The starting design was a nanobody (VHH) of 117 residues whose three CDR loops sat against a largely helical, acidic face of a MafI family immunity protein from Actinomycetes. All structures and binding outcomes were computed, not measured. Numbering is sequential along each chain, without an antibody scheme.

Target sequence: MGEEVDFRQAQADILALLNESPITSGDVRADVRELVQVGELGLAFDTLCSWIFEDSLAISRHFYERLKVLGDELEEKAAVNRLDELIVE

Starting nanobody: QVQLVESGGGLVQAGGSLRLSCAASGIEFRFYDMAWYRQDPGKQRALVARIDVLSRTKYDDSVKGRFTISRDNAKNTVHLQMNSLKPEDTAVYYCNAKKHGSREEYWGQGTQVTVSS

Co-folded model of the target and the binder:
Amino acid sequence: MGEEVDFRQAQADILALLNESPITSGDVRADVRELVQVGELGLAFDTLCSWIFEDSLAISRHFYERLKVLGDELEEKAAVNRLDELIVE
Amino acid sequence: QVQLVESGGGLVQAGGSLRLSCAASGIEFRFYDMAWYRQDPGKQRALVARIDVLSRTKYDDSVKGRFTISRDNAKNTVHLQMNSLKPEDTAVYYCNAKKHGSREEYWGQGTQVTVSS
């Protein structure tokens, strides 16, 4: 019960962050969704963060803090830490 | 400090086999799509085989059924098993690592494969 609830919550959290993210590429968004669908949550999260970083996409502090929380849960802190330079107030 | 080190190339008679290996260091290997490319003298590098982060594979038509790409994430290695080799397979073979969802890309030094008739 707990592991399936935690897994489904993490899936939902990644998809919500993707939906609210500054990523506009349909191909990138589809790739992240596929990784979530097949249960590769760490890879999905890392891919989401990598595109934000590589394209230097501006993010709010609120969005960054949500990424940090999920990154800690997924043990993907490195993927999030480098995004602090992209925060715009 | 990223390194991709190929090995296993050499001279082999037509119909023979070789197994190429690529050892990766300095990356979190499980996040990389891996590939083998070949380069003929005077030409650009061409994809031979790739294996992505979900272990899905793709092959150039000329090698389907003869070559097999595989990865071992525990050992940070990718391999190319080359069977039924033909003289036209003669080339320098390069290991390639491309981080999934990123423009980050690395190349090995290349290993020569020579297939004599």
């Amino acid at each position: 019960m707990g592991e399936e609830v935690d897994f489904r919550q993490a899936q939902a959290d990644i998809l919500a962050l993707l939906n609210e993210s500054p990523i506009t590429s349909g191909d990138v968004r589809a790739d992240v969704r596929e990784l979530v669908q097949v249960g590769e949550l760490g890879l999905a999260f890392d891919t989401l963060c990598s595109w934000i970083f590589e394209d230097s996409l501006a993010i709010s502090r609120h969005f960054y803090e949500r990424l940090k929380v999920l990154g800690d849960e997924l043990e993907e802190k490195a993927a999030v830490n480098r995004l602090d330079e992209l925060i715009v107030e | 400090q990223v390194q991709l080190v190929e090995s296993g190339g050499g001279l082999v008679q037509a119909g023979g086999s070789l197994r190429l290996s690529c050892a990766a260091s300095g990356i979190e290997f499980r996040f990389y799509d891996m590939a083998w490319y070949r380069q003929d003298p005077g030409k650009q590098r061409a994809l031979v085989a790739r294996i992505d982060v979900l272990s899905r594979t793709k092959y150039d038509d000329s090698v389907k059924g003869r070559f097999t790409i595989s990865r071992d994430n525990a050992k940070n290695t990718v391999h190319l098993q080359m069977n039924s080799l033909k003289p036209e397979d003669t080339a320098v073979y390069y290991c390639n690592a491309k981080k999934h969802g990123s423009r980050e890309e690395y190349w090995g030094q290349g290993t020569q494969v020579t297939v004599s008739s």

In CDR1, Phe31 lay against target Leu43, Asp46 and Glu76. In CDR2, Val53 touched target Leu43, Leu54 rested on target Leu35 and Val38, and Arg56 formed a salt bridge with target Glu34. In CDR3, Lys99 paired with target Asp46 but lay near the like charge of target Arg82. His100, the Gly101 backbone and Ser102 of this loop hydrogen-bonded to target Asp31, Trp51 and Glu54, respectively, and its Arg103 paired with target Asp55.

The first candidate, F31W+G101I, was predicted to impair binding severely. It enlarged the ring facing target Leu43 and put a branched side chain beside target Trp51. Crowding was plausible at either site, but no reliable pose emerged to show it.

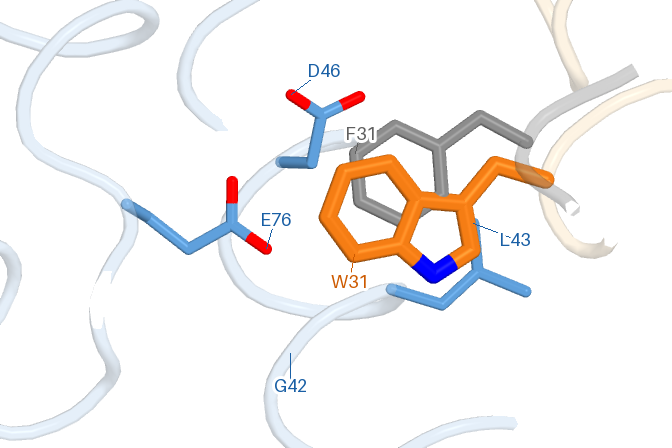
F31W near target Gly42, Leu43, Asp46 and Glu76, with the old side chain gray, the new one orange and target residues blue. Throughout, dashed lines are the polar contacts of just the one model drawn; the text goes by what most predictions agree on, which may be fewer bonds.

V53I was computed to be unfavorable. Isoleucine added a carbon to the hydrophobic side chain touching target Leu43, but the complex was too uncertain to explain the loss.

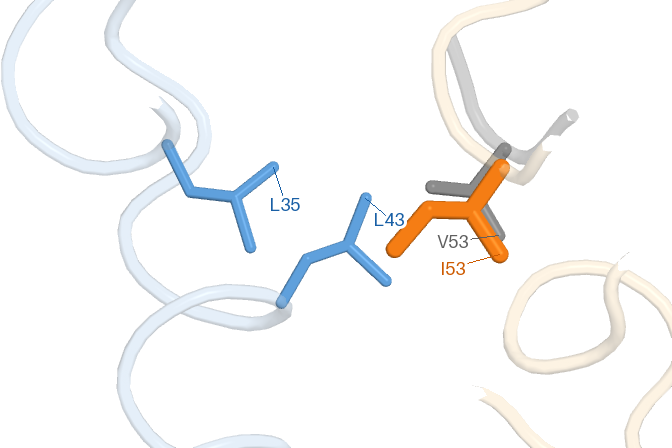
V53I beside target Leu35 and Leu43.

With V53F+H100E, computed binding went down sharply. The nanobody could not be placed confidently. Glutamate may have been repelled by target Asp31, the histidine's former partner, or phenylalanine may have been too bulky beside target Leu43.

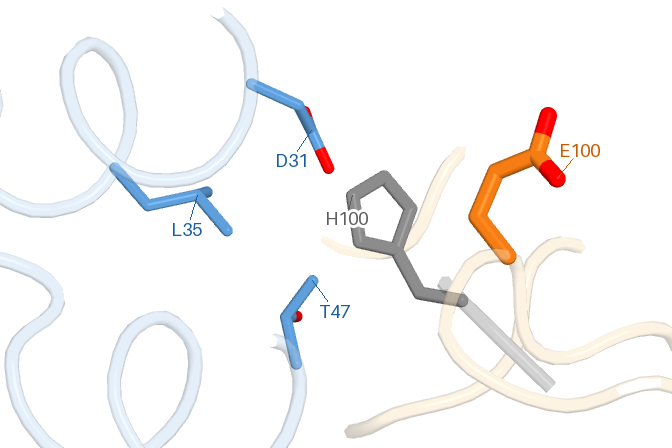
H100E laid onto the earlier pose, with target Asp31, Leu35 and Thr47.

F31K was predicted to improve binding greatly. Lysine kept the ring's packing against target Leu43 and Asp46 and added salt bridges to target Asp46 and Glu76. A hydrocarbon stem with a positive tip apparently suited this spot, where a leucine adjoins carboxylates. This became the best design so far.

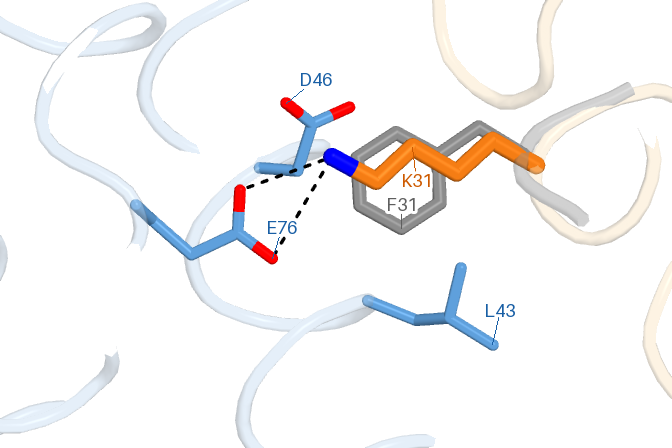
F31K with target Leu43, Asp46 and Glu76.

Added to that design, S55G+S102G was computed to be strongly favorable, and both changes were carried forward. Binder position 55 had no stable target contact before or after. Gly102 gave up the serine's hydrogen bond and only grazed target Trp51 and Glu54. Nearby, binder Gly101 lost its backbone bond, while binder Lys99 gained a hydrogen bond to target Ser50 and no longer lay close to target Arg82. Glycine's flexibility may have let CDR3 settle better, although neither change was tested alone.

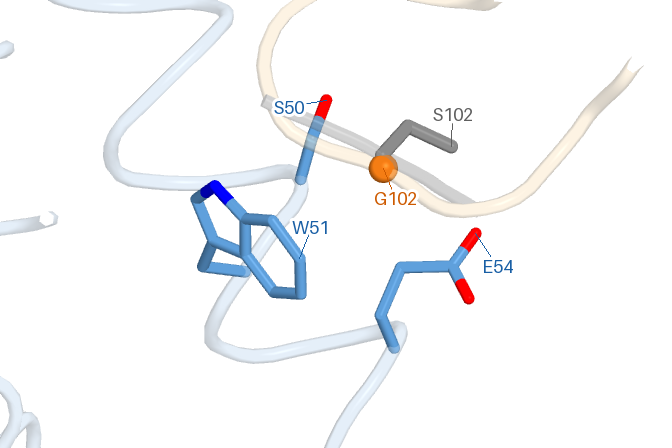
S102G with target Ser50, Trp51 and Glu54.

With G101N+R103K, predicted binding was much reduced. Asn101 hydrogen-bonded to target Asp31, whereas glycine had lightly touched target Thr47, Ser50, Trp51 and Glu54. In the best design so far, Arg103 lay against target Trp51 and paired with both Glu54 and Asp55. Lysine kept the Asp55 bridge and hydrogen-bonded to Glu54 but left the tryptophan, suggesting that positive charge alone might not replace arginine's flat end group.

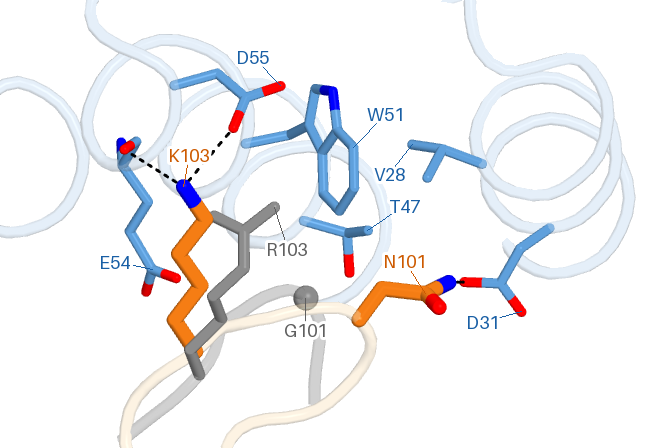
G101N+R103K with target Val28, Asp31, Thr47, Trp51, Glu54 and Asp55.

R56Y was predicted to impair binding greatly. Neutral tyrosine could not reproduce the salt bridge to target Glu34, and no dependable pose was found. Because the change stood alone, it pointed to this charge pair as an important anchor.

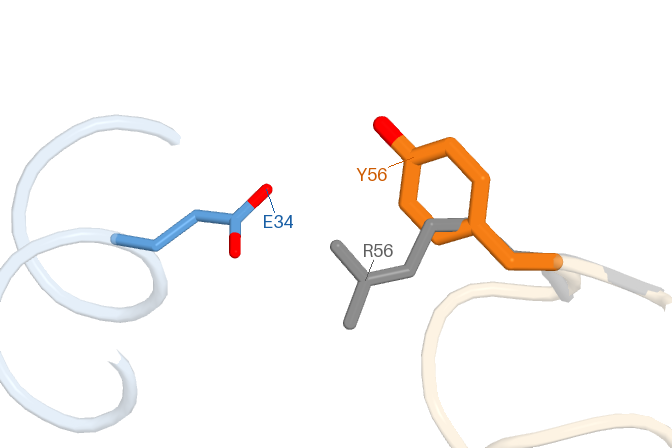
R56Y laid onto the earlier pose, with target Glu34.

For G102S+R103Y, computed binding fell steeply. Serine regained its hydrogen bond to target Glu54. Tyrosine lay against target Trp51 and Glu54 and hydrogen-bonded to Asp55, replacing the arginine's salt bridges. Binder Lys99 again approached target Arg82, so renewed repulsion or the lost charge pairs could have contributed.

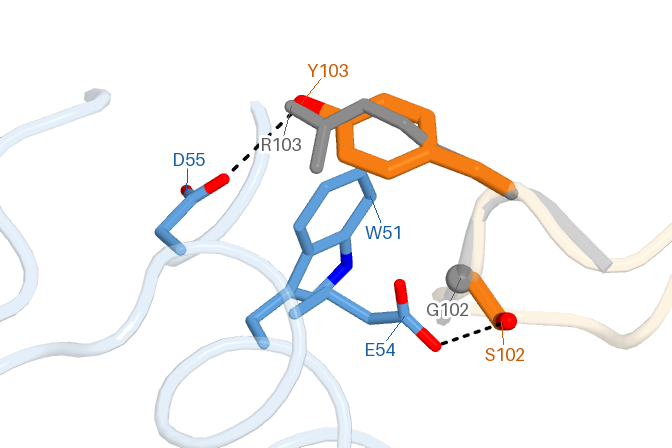
G102S+R103Y with target Trp51, Glu54 and Asp55.

The candidate G102H+R103D was computed to be highly unfavorable. His102 reached target Ser50 and Glu54, but Asp103 held no lasting contact, and binder Lys99 lost its bond to target Ser50. A short, negative side chain was probably a poor match for target Glu54 and Asp55.

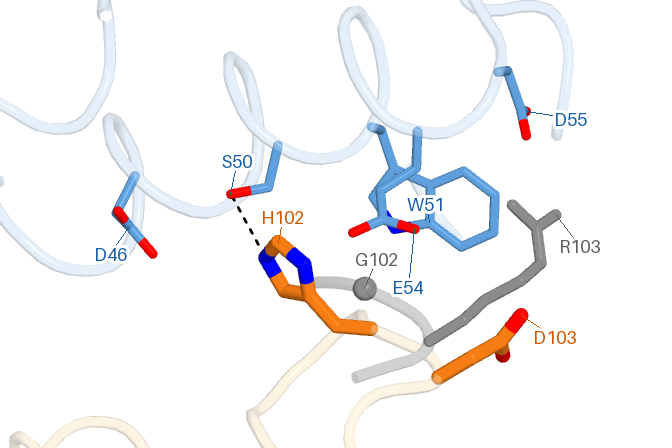
G102H+R103D with target Asp46, Ser50, Trp51, Glu54 and Asp55.

G101R+G102S greatly reduced predicted binding. Arg101 formed a salt bridge with target Asp31 and touched Thr47, and the serine bonded to target Glu54. However, binder Leu54 lost its packing with target Val38, as did binder Arg103 with target Trp51. The new polar contacts seemed to come at the expense of fit elsewhere.

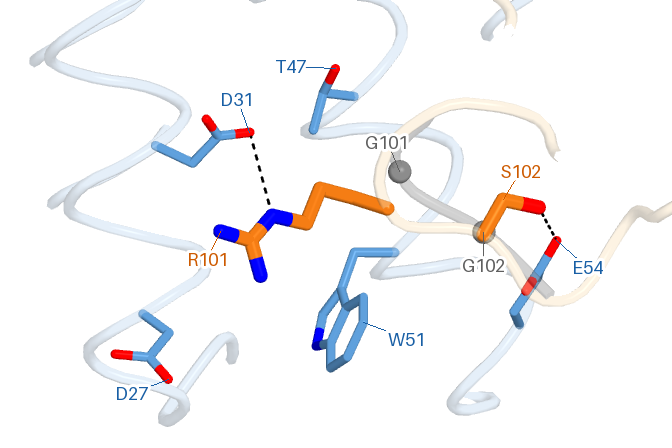
G101R+G102S with target Asp27, Asp31, Thr47, Trp51 and Glu54.

With K31N+R103L, computed binding went far down. Asn31 retained only target Leu43, and Leu103 only target Glu54. The changes removed their predecessors' salt bridges to the acidic surface and the packing against target Trp51, a likely cost that could not be divided between them.

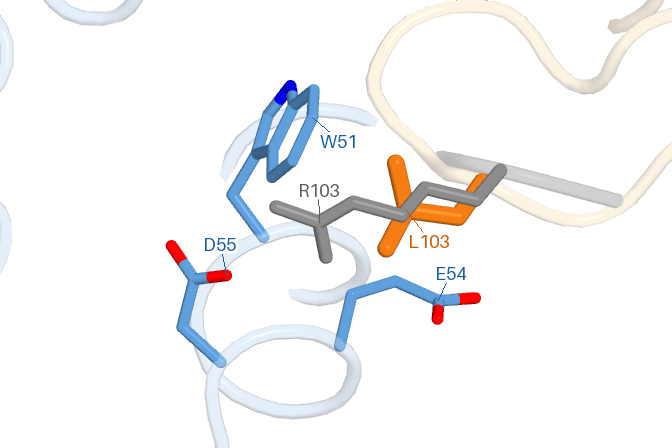
R103L with target Trp51, Glu54 and Asp55.

G101D+R103N was predicted to impair binding severely. No trustworthy pose resulted. Adding a carboxylate while removing the arginine that paired with target Glu54 and Asp55 presumably left CDR3 less suited to this acidic face.

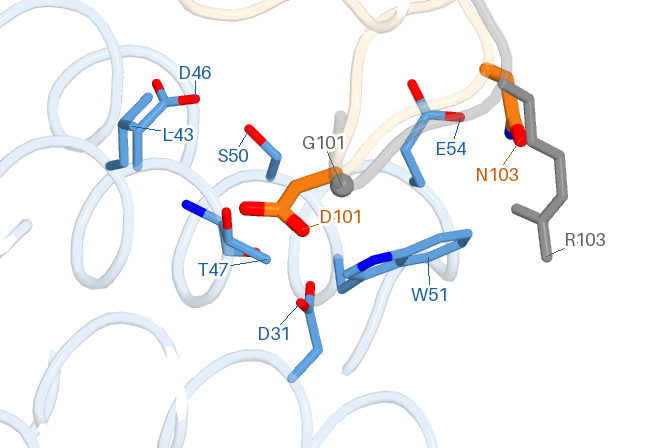
G101D+R103N laid onto the earlier pose, with target Asp31, Leu43, Asp46, Thr47, Ser50, Trp51 and Glu54.

R30H+R103Y improved predicted binding and became the best design so far. In CDR1, His30 merely brushed target Leu43, giving up the arginine's salt bridge to target Glu76. Tyr103 spread across target Trp51, Glu54 and Asp55 and hydrogen-bonded to Asp55, while binder His100 gained contact with target Thr47. Broader packing may have outweighed the lost charges. The same tyrosine had fared poorly alongside G102S, so the outcome depended on the accompanying change, and neither change here could take sole credit.

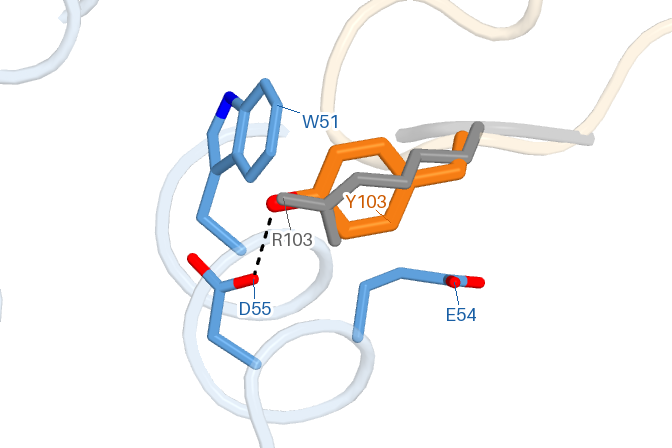
R103Y with target Trp51, Glu54 and Asp55.

With R56N+G101L added to that design, computed binding went down sharply. Asparagine lacked the charge and reach that had paired Arg56 with target Glu34, and leucine put bulk where glycine had skimmed target Thr47, Ser50 and Trp51. Either could have been responsible, and the pose was too uncertain to tell.

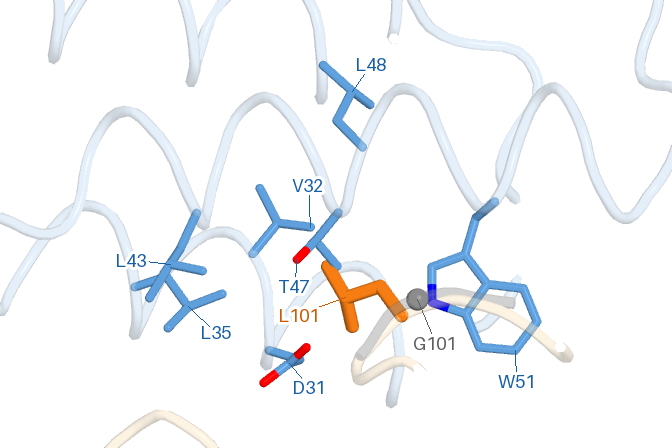
G101L laid onto the earlier pose, with target Asp31, Val32, Leu35, Leu43, Thr47, Leu48 and Trp51.

The reversion K31F was computed to be unfavorable. Phenylalanine still rested against target Leu43 and Asp46, but the salt bridges to target Asp46 and Glu76 disappeared. This supported charge as the source of lysine's advantage.

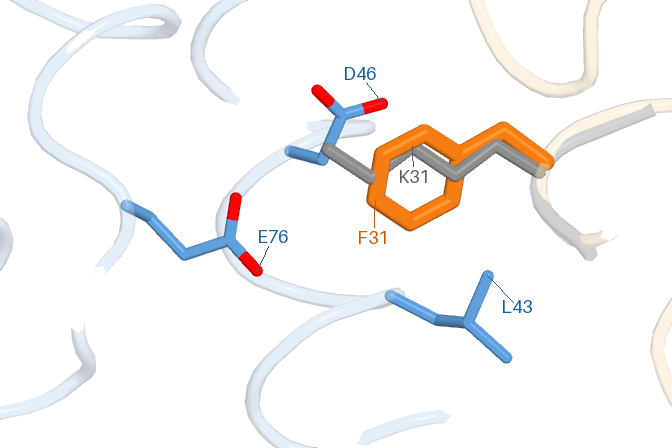
K31F with target Leu43, Asp46 and Glu76.

When V53I was tried again, on the best design so far, predicted binding was essentially unchanged. Isoleucine kept the valine's contact with target Leu43 and also reached target Leu35, but the extra packing brought no evident benefit, and valine was retained. The same change had been unfavorable in the starting design, so its effect appeared to depend on the rest of the interface.

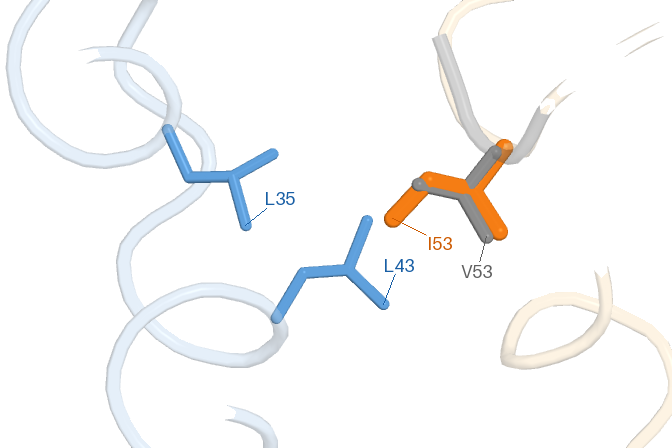
V53I with target Leu35 and Leu43.

G102S+Y103V was predicted to impair binding greatly. No reliable pose was obtained, so the new contacts were unknown. Valine lacked the ring that had covered target Trp51, Glu54 and Asp55 and the hydroxyl suited to bonding with Asp55, while serine may have constrained the loop where glycine had just touched target Trp51 and Glu54.

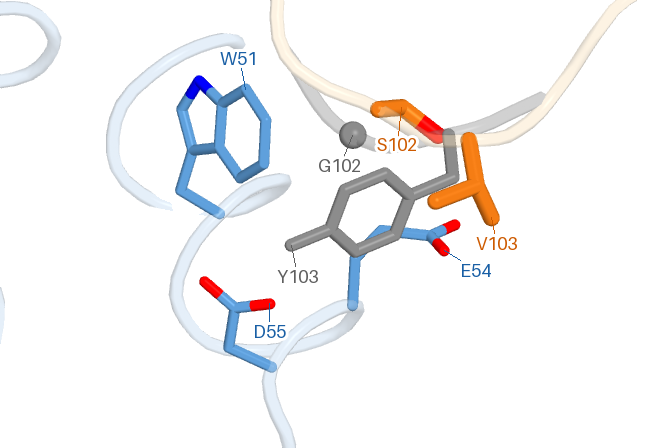
G102S+Y103V laid onto the earlier pose, with target Trp51, Glu54 and Asp55.

The best design overall carried R30H+F31K+S55G+S102G+R103Y. Its predicted binding was greatly improved over the starting design, and its interface was modelled with confidence.

Final nanobody: QVQLVESGGGLVQAGGSLRLSCAASGIEFHKYDMAWYRQDPGKQRALVARIDVLGRTKYDDSVKGRFTISRDNAKNTVHLQMNSLKPEDTAVYYCNAKKHGGYEEYWGQGTQVTVSS

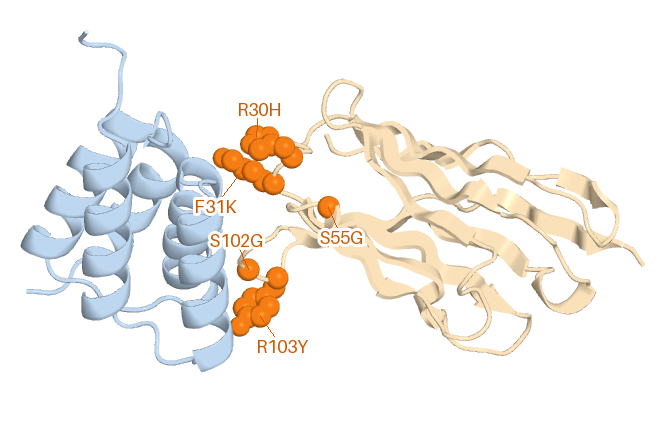
The whole final complex, with the target pale blue, the binder pale orange and the side chains that differ from the start as orange spheres.

Taken together, the predictions favored a binder that met this target's carboxylates with well-placed positive charges: Lys31 against target Asp46 and Glu76, Arg56 against target Glu34, and Lys99 against target Asp46 and Ser50. Single changes supported the first two, whereas Lys99 was never varied. Binder Val53 and Leu54 covered the hydrophobic patch of target Leu35, Val38 and Leu43, and binder His100 supplied a hydrogen bond to target Asp31. Further along CDR3, the predictions favored glycines at 101 and 102, followed by a large side chain with a flat, polar end that could lie on target Trp51 and bond to Asp55: arginine, or tyrosine in the company of His30 and Gly102.

The predictions argued against removing the positive charge at binder position 31 or 56 and against putting acidic residues into CDR3, and they showed no gain from enlarging Val53. Every candidate that replaced glycine at 101 or 102 was computed to be much less favorable, even when it gained a hydrogen bond or salt bridge there, although each carried a second change that may have shared the cost.